# Mutating a nanobody against a DUF3088 protein

A glycine near the end of a helix marks this binding site, its backbone open to a partner because no side chain shields it. It belongs to the target, a DUF3088 domain-containing protein from Pseudomonadota.

Target sequence: MTFDAASKPILFLLDREFEDGQIPGQRFFCRHSLLLEGALSSIDGLDAQLDVRRIGFARPRREVIAEIGEQDQSLPKLVLPQGVRSELASGAHQDRQYISGAEPILAALNGLLGIPVAHP

Starting nanobody: QGQLVESGGGLVQPGGSLRLSCADAGDVDIVGYMAWYRQAPGKERELVARINVIGKTDYADFVKGRFTISRDNAKSTLYLQMNSLKPEDTAMYYCARATPSKGTYGTKLYWGQGTRVTVSA

The two are predicted to dock like this:
């Protein structure tokens, strides 16, 4: 039951397992994306409040570019909806702010969505 | 700065209704969730209801369907419709707005001055 509710923020994560073409023969996970995967699986209802998109390691990351441009394709990334702003934003593209880094993203999710605070 | 201004409190009989409003006189941007808290004399301030930036609501267990939180983003106004009021609902009611901030704890709450609700025969 909402009046003029914002759309869902987009949470871009690296794929849970991926290869890096500069280090062939190895499979990797991203430590920072894994922190957010843990939050998504452990906090009831969090994944339903986000548009979670998992992105391959290789650049260019076209789905990321489509939302926030080429300047910062690093992951994890939280892209805020139109009309939503945060002091934690690391940048903006066409009036949409975004936040880089797992810990700033968790802090923003607490303030924007009301999930529990990450314990220090 | 007194950016959040509550109104709509007053004296009401048990079973009555009140609608609280909270005007955000500051920035019109959506910066975090908003909430109503209450504090009865001698008790700690407690969450009543919360509405987040995508419109999801959460209510304290004691509300039991009697209250409804809503937000009009165009007017920068938060509401609490309070029905079936009981004497135990007597308290100061505060509007709060979350603002994310850098650091380990992540979020700061900004508070209004409160509006008094008294439920008494």
């Amino acid at each position: 039951m909402t009046f003029d509710a914002a759309s869902k923020p987009i949470l871009f994560l690296l794929d849970r397992e991926f290869e890096d073409g500069q280090i062939p023969g190895q499979r990797f996970f991203c430590r920072h994306s894994l922190l957010l995967e843990g939050a998504l699986s452990s906090i009831d209802g969090l994944d339903a409040q986000l548009d979670v998109r998992r992105i391959g390691f290789a650049r260019p990351r076209r789905e990321v570019i489509a939302e926030i441009g080429e300047q910062d394709q690093s992951l994890p990334k939280l892209v805020l909806p139109q009309g939503v702003r945060s002091e934690l934003a690391s940048g903006a593209h066409q009036d949409r702010q975004y936040i880089s880094g797992a810990e700033p993203i968790l802090a923003a999710l607490n303030g924007l969505l009301g999930i529990p605070v990450a314990h220090p | 700065q007194g950016q959040l201004v509550e109104s709509g409190g007053g004296l009401v009989q048990p079973g009555g209704s009140l609608r609280l409003s909270c005007a955000d006189a500051g920035d019109v941007d959506i910066v975090g969730y908003m909430a109503w808290y209450r504090q009865a004399p001698g008790k700690e301030r407690e969450l009543v209801a919360r509405i987040n930036v995508i419109g999801k609501t959460d209510y304290a267990d004691f509300v039991k369907g009697r209250f409804t939180i809503s937000r009009d983003n165009a007017k920068s106004t938060l509401y609490l419709q309070m029905n079936s009021l009981k004497p135990e609902d007597t308290a100061m009611y505060y509007c709060a707005r979350a603002t994310p901030s850098k650091g380990t704890y992540g979020t700061k709450l900004y508070w209004g001055q409160g509006t008094r609700v008294t439920v008494s025969a």

That glycine, Gly111, forms a backbone hydrogen bond with the nanobody's Tyr33. Numbering is sequential along each chain, not by an antibody scheme. All structures and outcomes here are computed, and none has been measured. Each variant is built on the best design so far, called the parent sequence.

## V53I and P100R

Val53 in CDR2 makes backbone hydrogen bonds with target Ala6 and Leu112 and rests against the latter. Pro100 in CDR3 touches target Leu88, Ala108 and Gly111. Modeled together, V53I and P100R appear to enhance binding greatly.

Ile53 keeps those contacts and adds target Val84 and Leu113, probably filling a hydrophobic patch better. Arg100 lies against target Ala107 and hydrogen-bonds to Asn110. Both mutations carry forward, though their separate contributions are unknown.

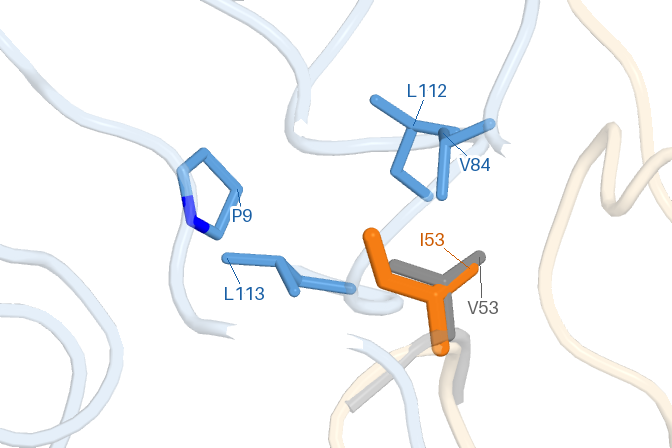
V53I beside target Val84, Leu112 and Leu113, with the old side chain gray, the new one orange and target residues blue. In every panel, a dashed line is a polar contact in that particular model; the text goes by what most predictions agree on, which may be fewer bonds.

## D29Y, S101L, K102R and Y105L

Asp29 in CDR1 forms a salt bridge with target Arg85. In CDR3, Ser101 hydrogen-bonds to target Glu87, Lys102 touches target Leu88, and Tyr105 covers target Val117 and Pro120. With all four mutations, the nanobody is expected to bind better.

Tyr29 contacts target Gly83 and hydrogen-bonds to Arg85. Leu101 leans on target Glu87, and Leu105 retains target Pro120. Arg102 adds hydrogen bonds to the target backbone at Glu87 and Ala89, which may anchor CDR3. This becomes the parent sequence.

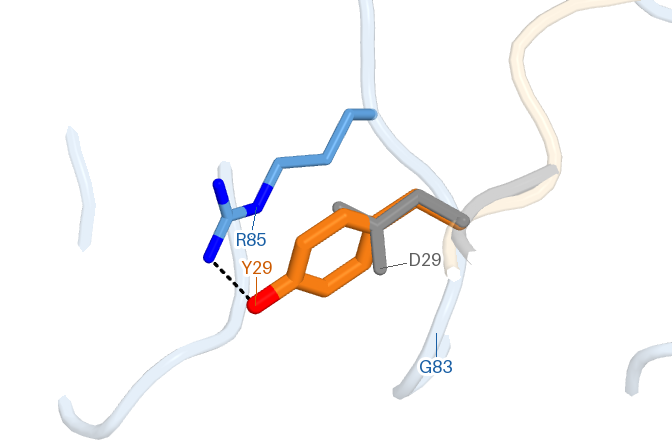
D29Y beside target Gly83 and Arg85.

## V31M, Y33M, N52F and I53W

In CDR1, Val31 grazes target Arg85 and Leu112, while Tyr33 meets target Gly111 and Gly114. In CDR2, Asn52 hydrogen-bonds to target Gln49 and the Leu113 backbone, and Ile53 occupies the hydrophobic patch. I read the prediction as a large loss for binding.

No reliable binding arrangement emerges. Phenylalanine cannot make asparagine's side-chain hydrogen bonds, and the added bulk may crowd the site.

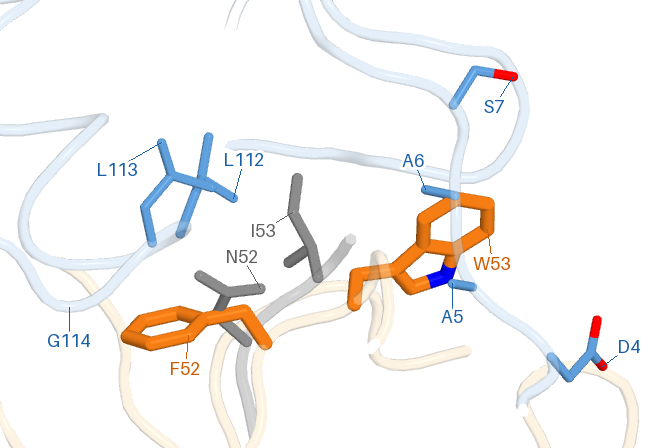
I53W and N52F, overlaid on the parent's pose, near target Ala6, Leu112 and Leu113.

## G32V, N52L, R100N and R102K

Gly32 in CDR1 brushes target Gly111 and Leu112, while Asn52, Arg100 and Arg102 all hydrogen-bond to the target. Against the parent sequence, this variant is predicted to be a much poorer binder.

Its placement is uncertain, perhaps because two loops lose polar anchors at once.

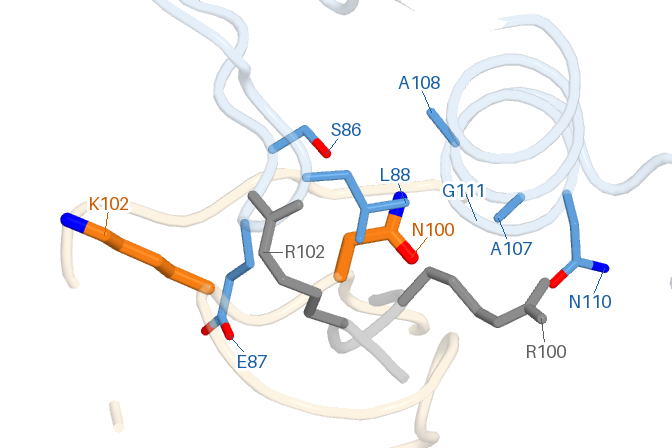
R100N and R102K, overlaid on the parent's pose, near target Glu87, Leu88 and Asn110.

## V28T and I54V

Val28 in CDR1 has no steady contact, and Ile54 in CDR2 touches target Gln49 and Leu113. Predicted affinity comes out about level.

Thr28 only grazes target Gly83. Val54 keeps both partners, suggesting that isoleucine's extra carbon adds little. The parent sequence stays.

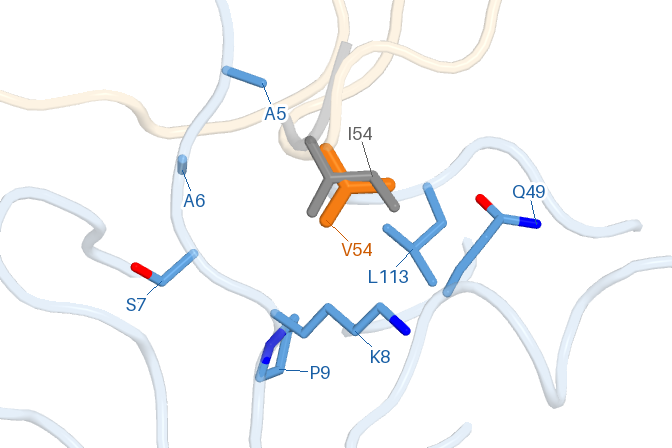
I54V beside target Pro9, Gln49 and Leu113.

## R50A, R100K, L101K and L105G

Arg50 in CDR2 skims target Gly114. Arg100 contacts target Leu88, Ala107 and Asn110, while Leu101 and Leu105 touch target Glu87 and Pro120, respectively. In the model, these mutations appear to impair binding severely.

The complex has no dependable geometry. Disturbing three CDR3 contacts together may be responsible.

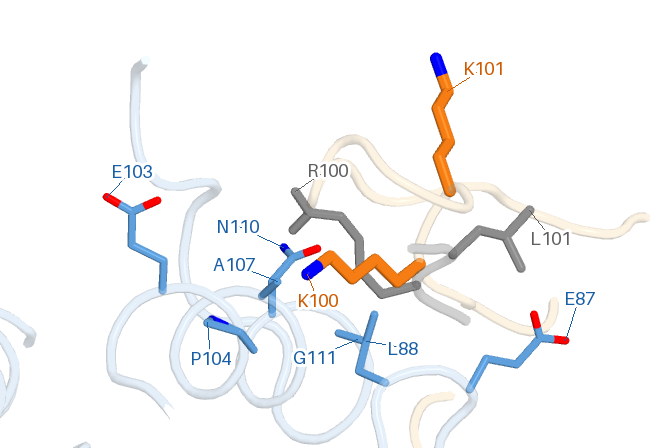
R100K and L101K, overlaid on the parent's pose, near target Glu87, Ala107 and Asn110.

## I53V, I54L, L101S and R102K

Ile53 and Ile54 share target Leu113, while Leu101 and Arg102 engage the target's Glu87 loop. With three starting residues restored and I54L added, the nanobody is expected to bind worse.

Leu54 gains target Pro9, and Ser101 hydrogen-bonds to target Glu87 again. However, Val53 keeps only target Leu112, and Lys102 lacks arginine's bonds to the backbone. These losses probably outweigh the gains: conserving charge need not conserve hydrogen bonds.

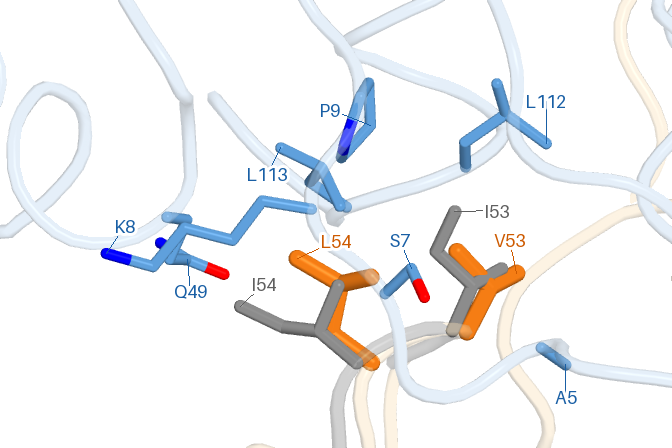
I54L and I53V beside target Pro9, Leu112 and Leu113.

## V31N, R50W, N52D and R102L

Val31 and Arg50 touch the target lightly, whereas Asn52 and Arg102 hydrogen-bond to its backbone. As I see it, the computed result is a heavy loss.

The nanobody finds no convincing position. Neither aspartate nor leucine has a side-chain hydrogen-bond donor, which may contribute.

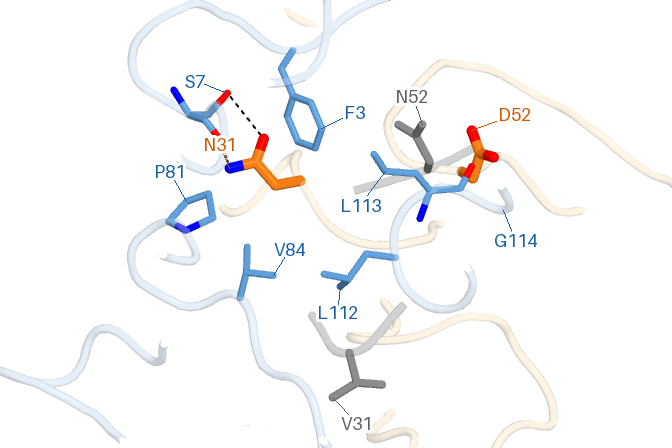
N52D and V31N near target Val84, Leu112 and Leu113.

## R100K and G106I

Arg100 hydrogen-bonds to target Asn110, and Gly106, also in CDR3, brushes target Asn110 and Val117. Compared with the parent sequence, the pair is predicted to make a far poorer binder.

Lys100 bonds to the backbone of target Ala107 instead, Ile106 finds no steady partner, and Leu101 and Arg102 release target Glu87. Either lysine's different geometry or the loss of glycine's flexibility could shift the loop.

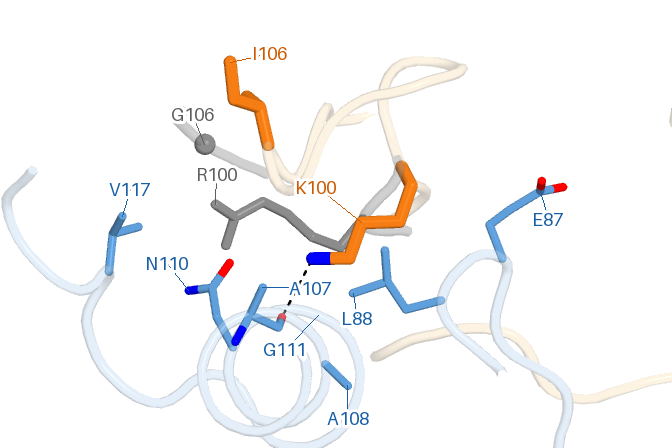
R100K and G106I near target Glu87, Ala107, Asn110 and Val117.

## I53E and R100M

Ile53 sits among target Val84, Leu112 and Leu113, and Arg100 reaches target Asn110. Predicted affinity falls sharply.

No trustworthy complex results. Burying glutamate in a hydrophobic patch is probably costly, and methionine lacks arginine's hydrogen-bond donors.

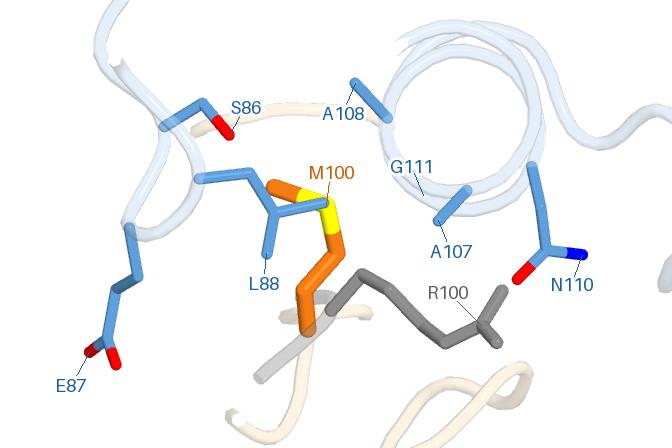
R100M, overlaid on the parent's pose, near target Leu88, Ala107 and Asn110.

## I53W and R100Y

Aromatic rings now replace Ile53 in the hydrophobic patch and Arg100 beside target Asn110. This modeled pair appears to weaken binding greatly.

The bound arrangement is unresolved, so contacts cannot explain the result, though either ring might fit poorly.

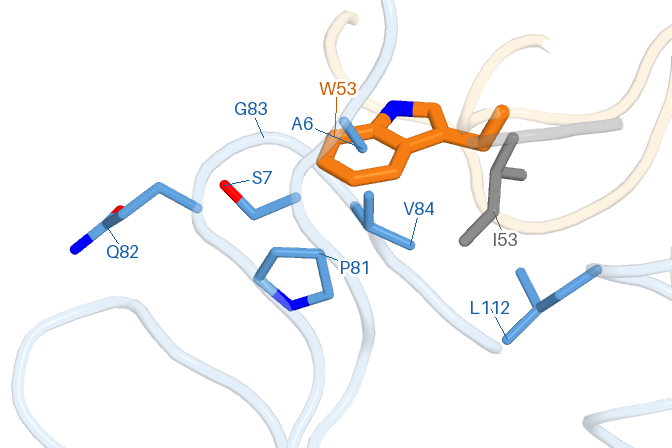
I53W, overlaid on the parent's pose, near target Ala6, Val84 and Leu112.

## I53Y and K56F

Ile53 pairs its backbone with target Ala6 and Leu112, and Lys56 in CDR2 touches target Gln49. With both mutations in place, binding is expected to be about the same.

Tyr53 loses that pairing but hydrogen-bonds to the backbone of target Ser7 and contacts target Pro9, Pro81, Val84 and Leu113. Phe56 adds target Gly45. Gains seem to offset losses, so a ring can fit at position 53, at least alongside K56F. Neither mutation is kept.

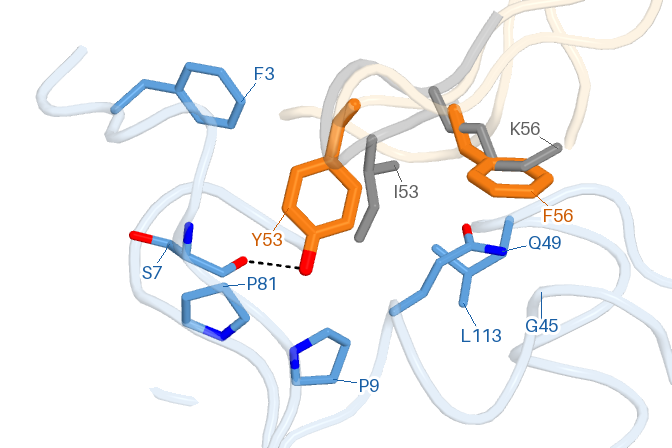
I53Y and K56F beside target Ser7, Pro9, Gly45 and Gln49.

## V31M and R102G

Val31 lightly touches target Arg85 and Leu112, while Arg102 grips target Glu87, Leu88 and Ala89. I take the prediction as a major loss.

Met31 settles against target Arg85, but Gly102 has no steady contact, and Arg100 releases target Ala107 and Asn110. Arg102 may therefore help position its neighbors.

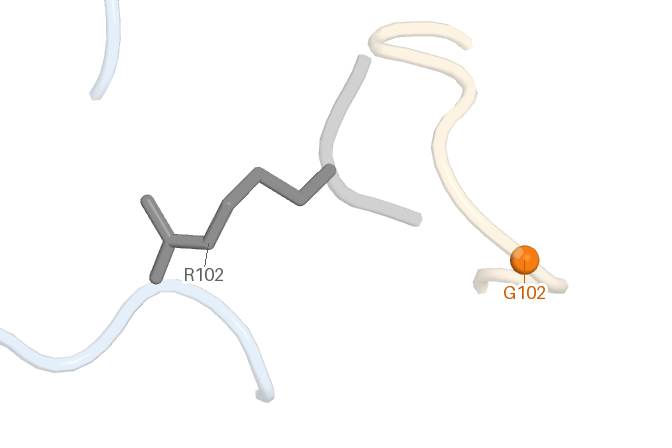
R102G, with the parent overlaid on the variant's pose and no target residue close enough to draw.

## R102Q and L105W

Arg102 holds the target's Glu87 loop, and Leu105 rests on target Pro120. Relative to the parent sequence, this variant is predicted to bind much more weakly.

Gln102 makes no lasting contact, and Trp105 merely brushes target Val117. Arg100 again loses target Ala107 and Asn110, suggesting that the CDR3 contacts depend on one another.

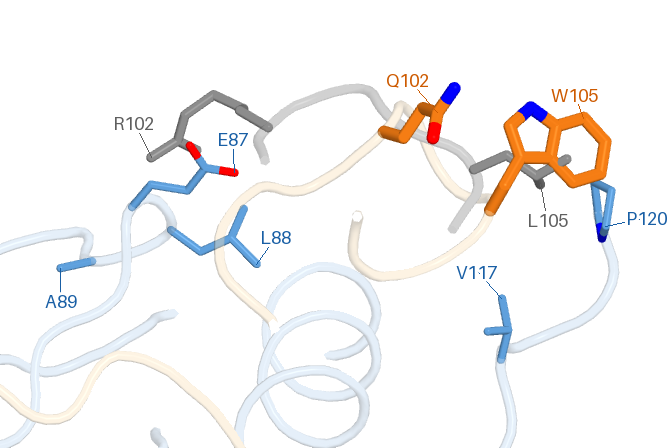
L105W and R102Q near target Glu87, Ala89, Val117 and Pro120.

## G32H and Y33H

Gly32 skims target Gly111 and Leu112, while Tyr33 pairs with the Gly111 backbone and covers target Gly114. Computed affinity drops steeply.

His32 contacts target Gly111, and His33 adds hydrogen bonds to the target backbone at Asn110 and Gly111. Yet Tyr29 loses target Gly83 and its bond to Arg85, and Arg100 leaves target Ala107. Local gains may cost fit elsewhere, although the contacts hardly explain so large a drop.

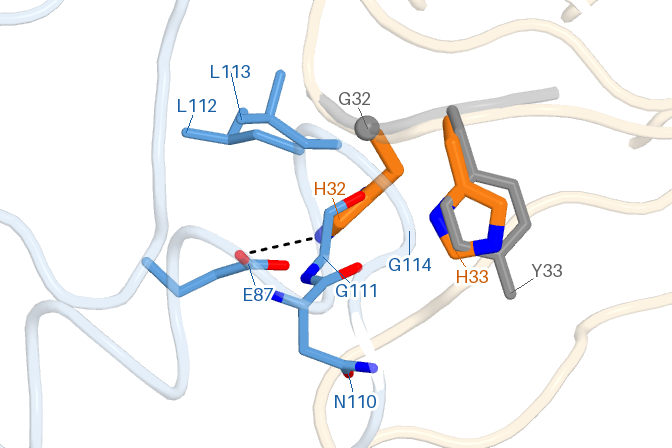
Y33H and G32H beside target Asn110, Gly111 and Gly114.

## N52H, A98N, L105W and T107Y

Asn52 bridges target Gln49 and Leu113. In CDR3, Ala98 grazes target Gly111, Leu105 touches target Pro120, and Thr107 hydrogen-bonds to target Asn110. As modeled, these mutations appear to damage binding badly.

The variant cannot be placed reliably. All four side chains grow, so crowding is a possible cause.

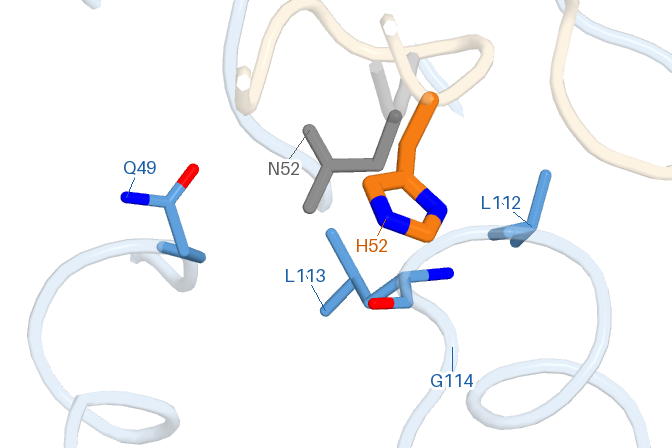
N52H near target Gln49, Leu113 and Gly114.

## What this target wants from a binder

The best design carries D29Y, V53I, P100R, S101L, K102R and Y105L, and is predicted to bind far better than the starting nanobody, with a confidently modeled interface.

Final sequence: QGQLVESGGGLVQPGGSLRLSCADAGDVYIVGYMAWYRQAPGKERELVARINIIGKTDYADFVKGRFTISRDNAKSTLYLQMNSLKPEDTAMYYCARATRLRGTLGTKLYWGQGTRVTVSA

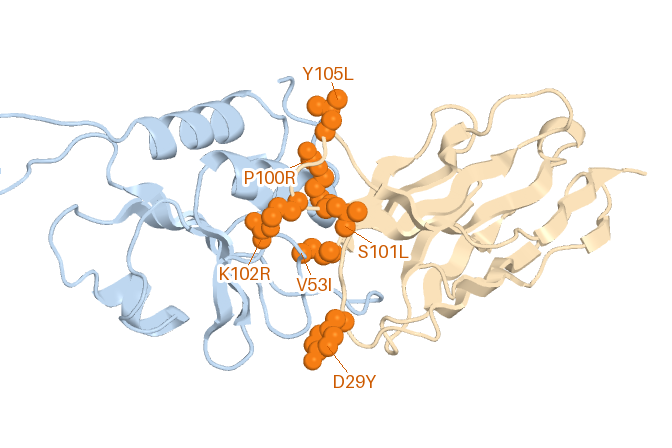
The final complex, with the target pale blue, the binder pale orange and side chains that differ from the start as orange spheres.

The predictions favor hydrogen bonds to the target's exposed backbone, supported by hydrophobic packing. In CDR1, that means backbone pairing by Ile30 and Tyr33, with Tyr29 against target Arg85. In CDR2, it means a small polar donor, Asn52, beside a hydrophobic Ile53 that meets target Val84, Leu112 and Leu113. In CDR3, it means Arg100 reaching target Asn110 and Arg102 reaching the target's Glu87 loop, with leucines at binder positions 101 and 105.

Binder positions 28, 54 and 56 appear to allow some change. The predictions argue against replacing Asn52 or either of those arginines (even with lysine), putting glutamate or tryptophan at binder position 53, and enlarging the binder's Gly32 or Gly106. Every variant combines mutations, so each single-position preference remains an inference.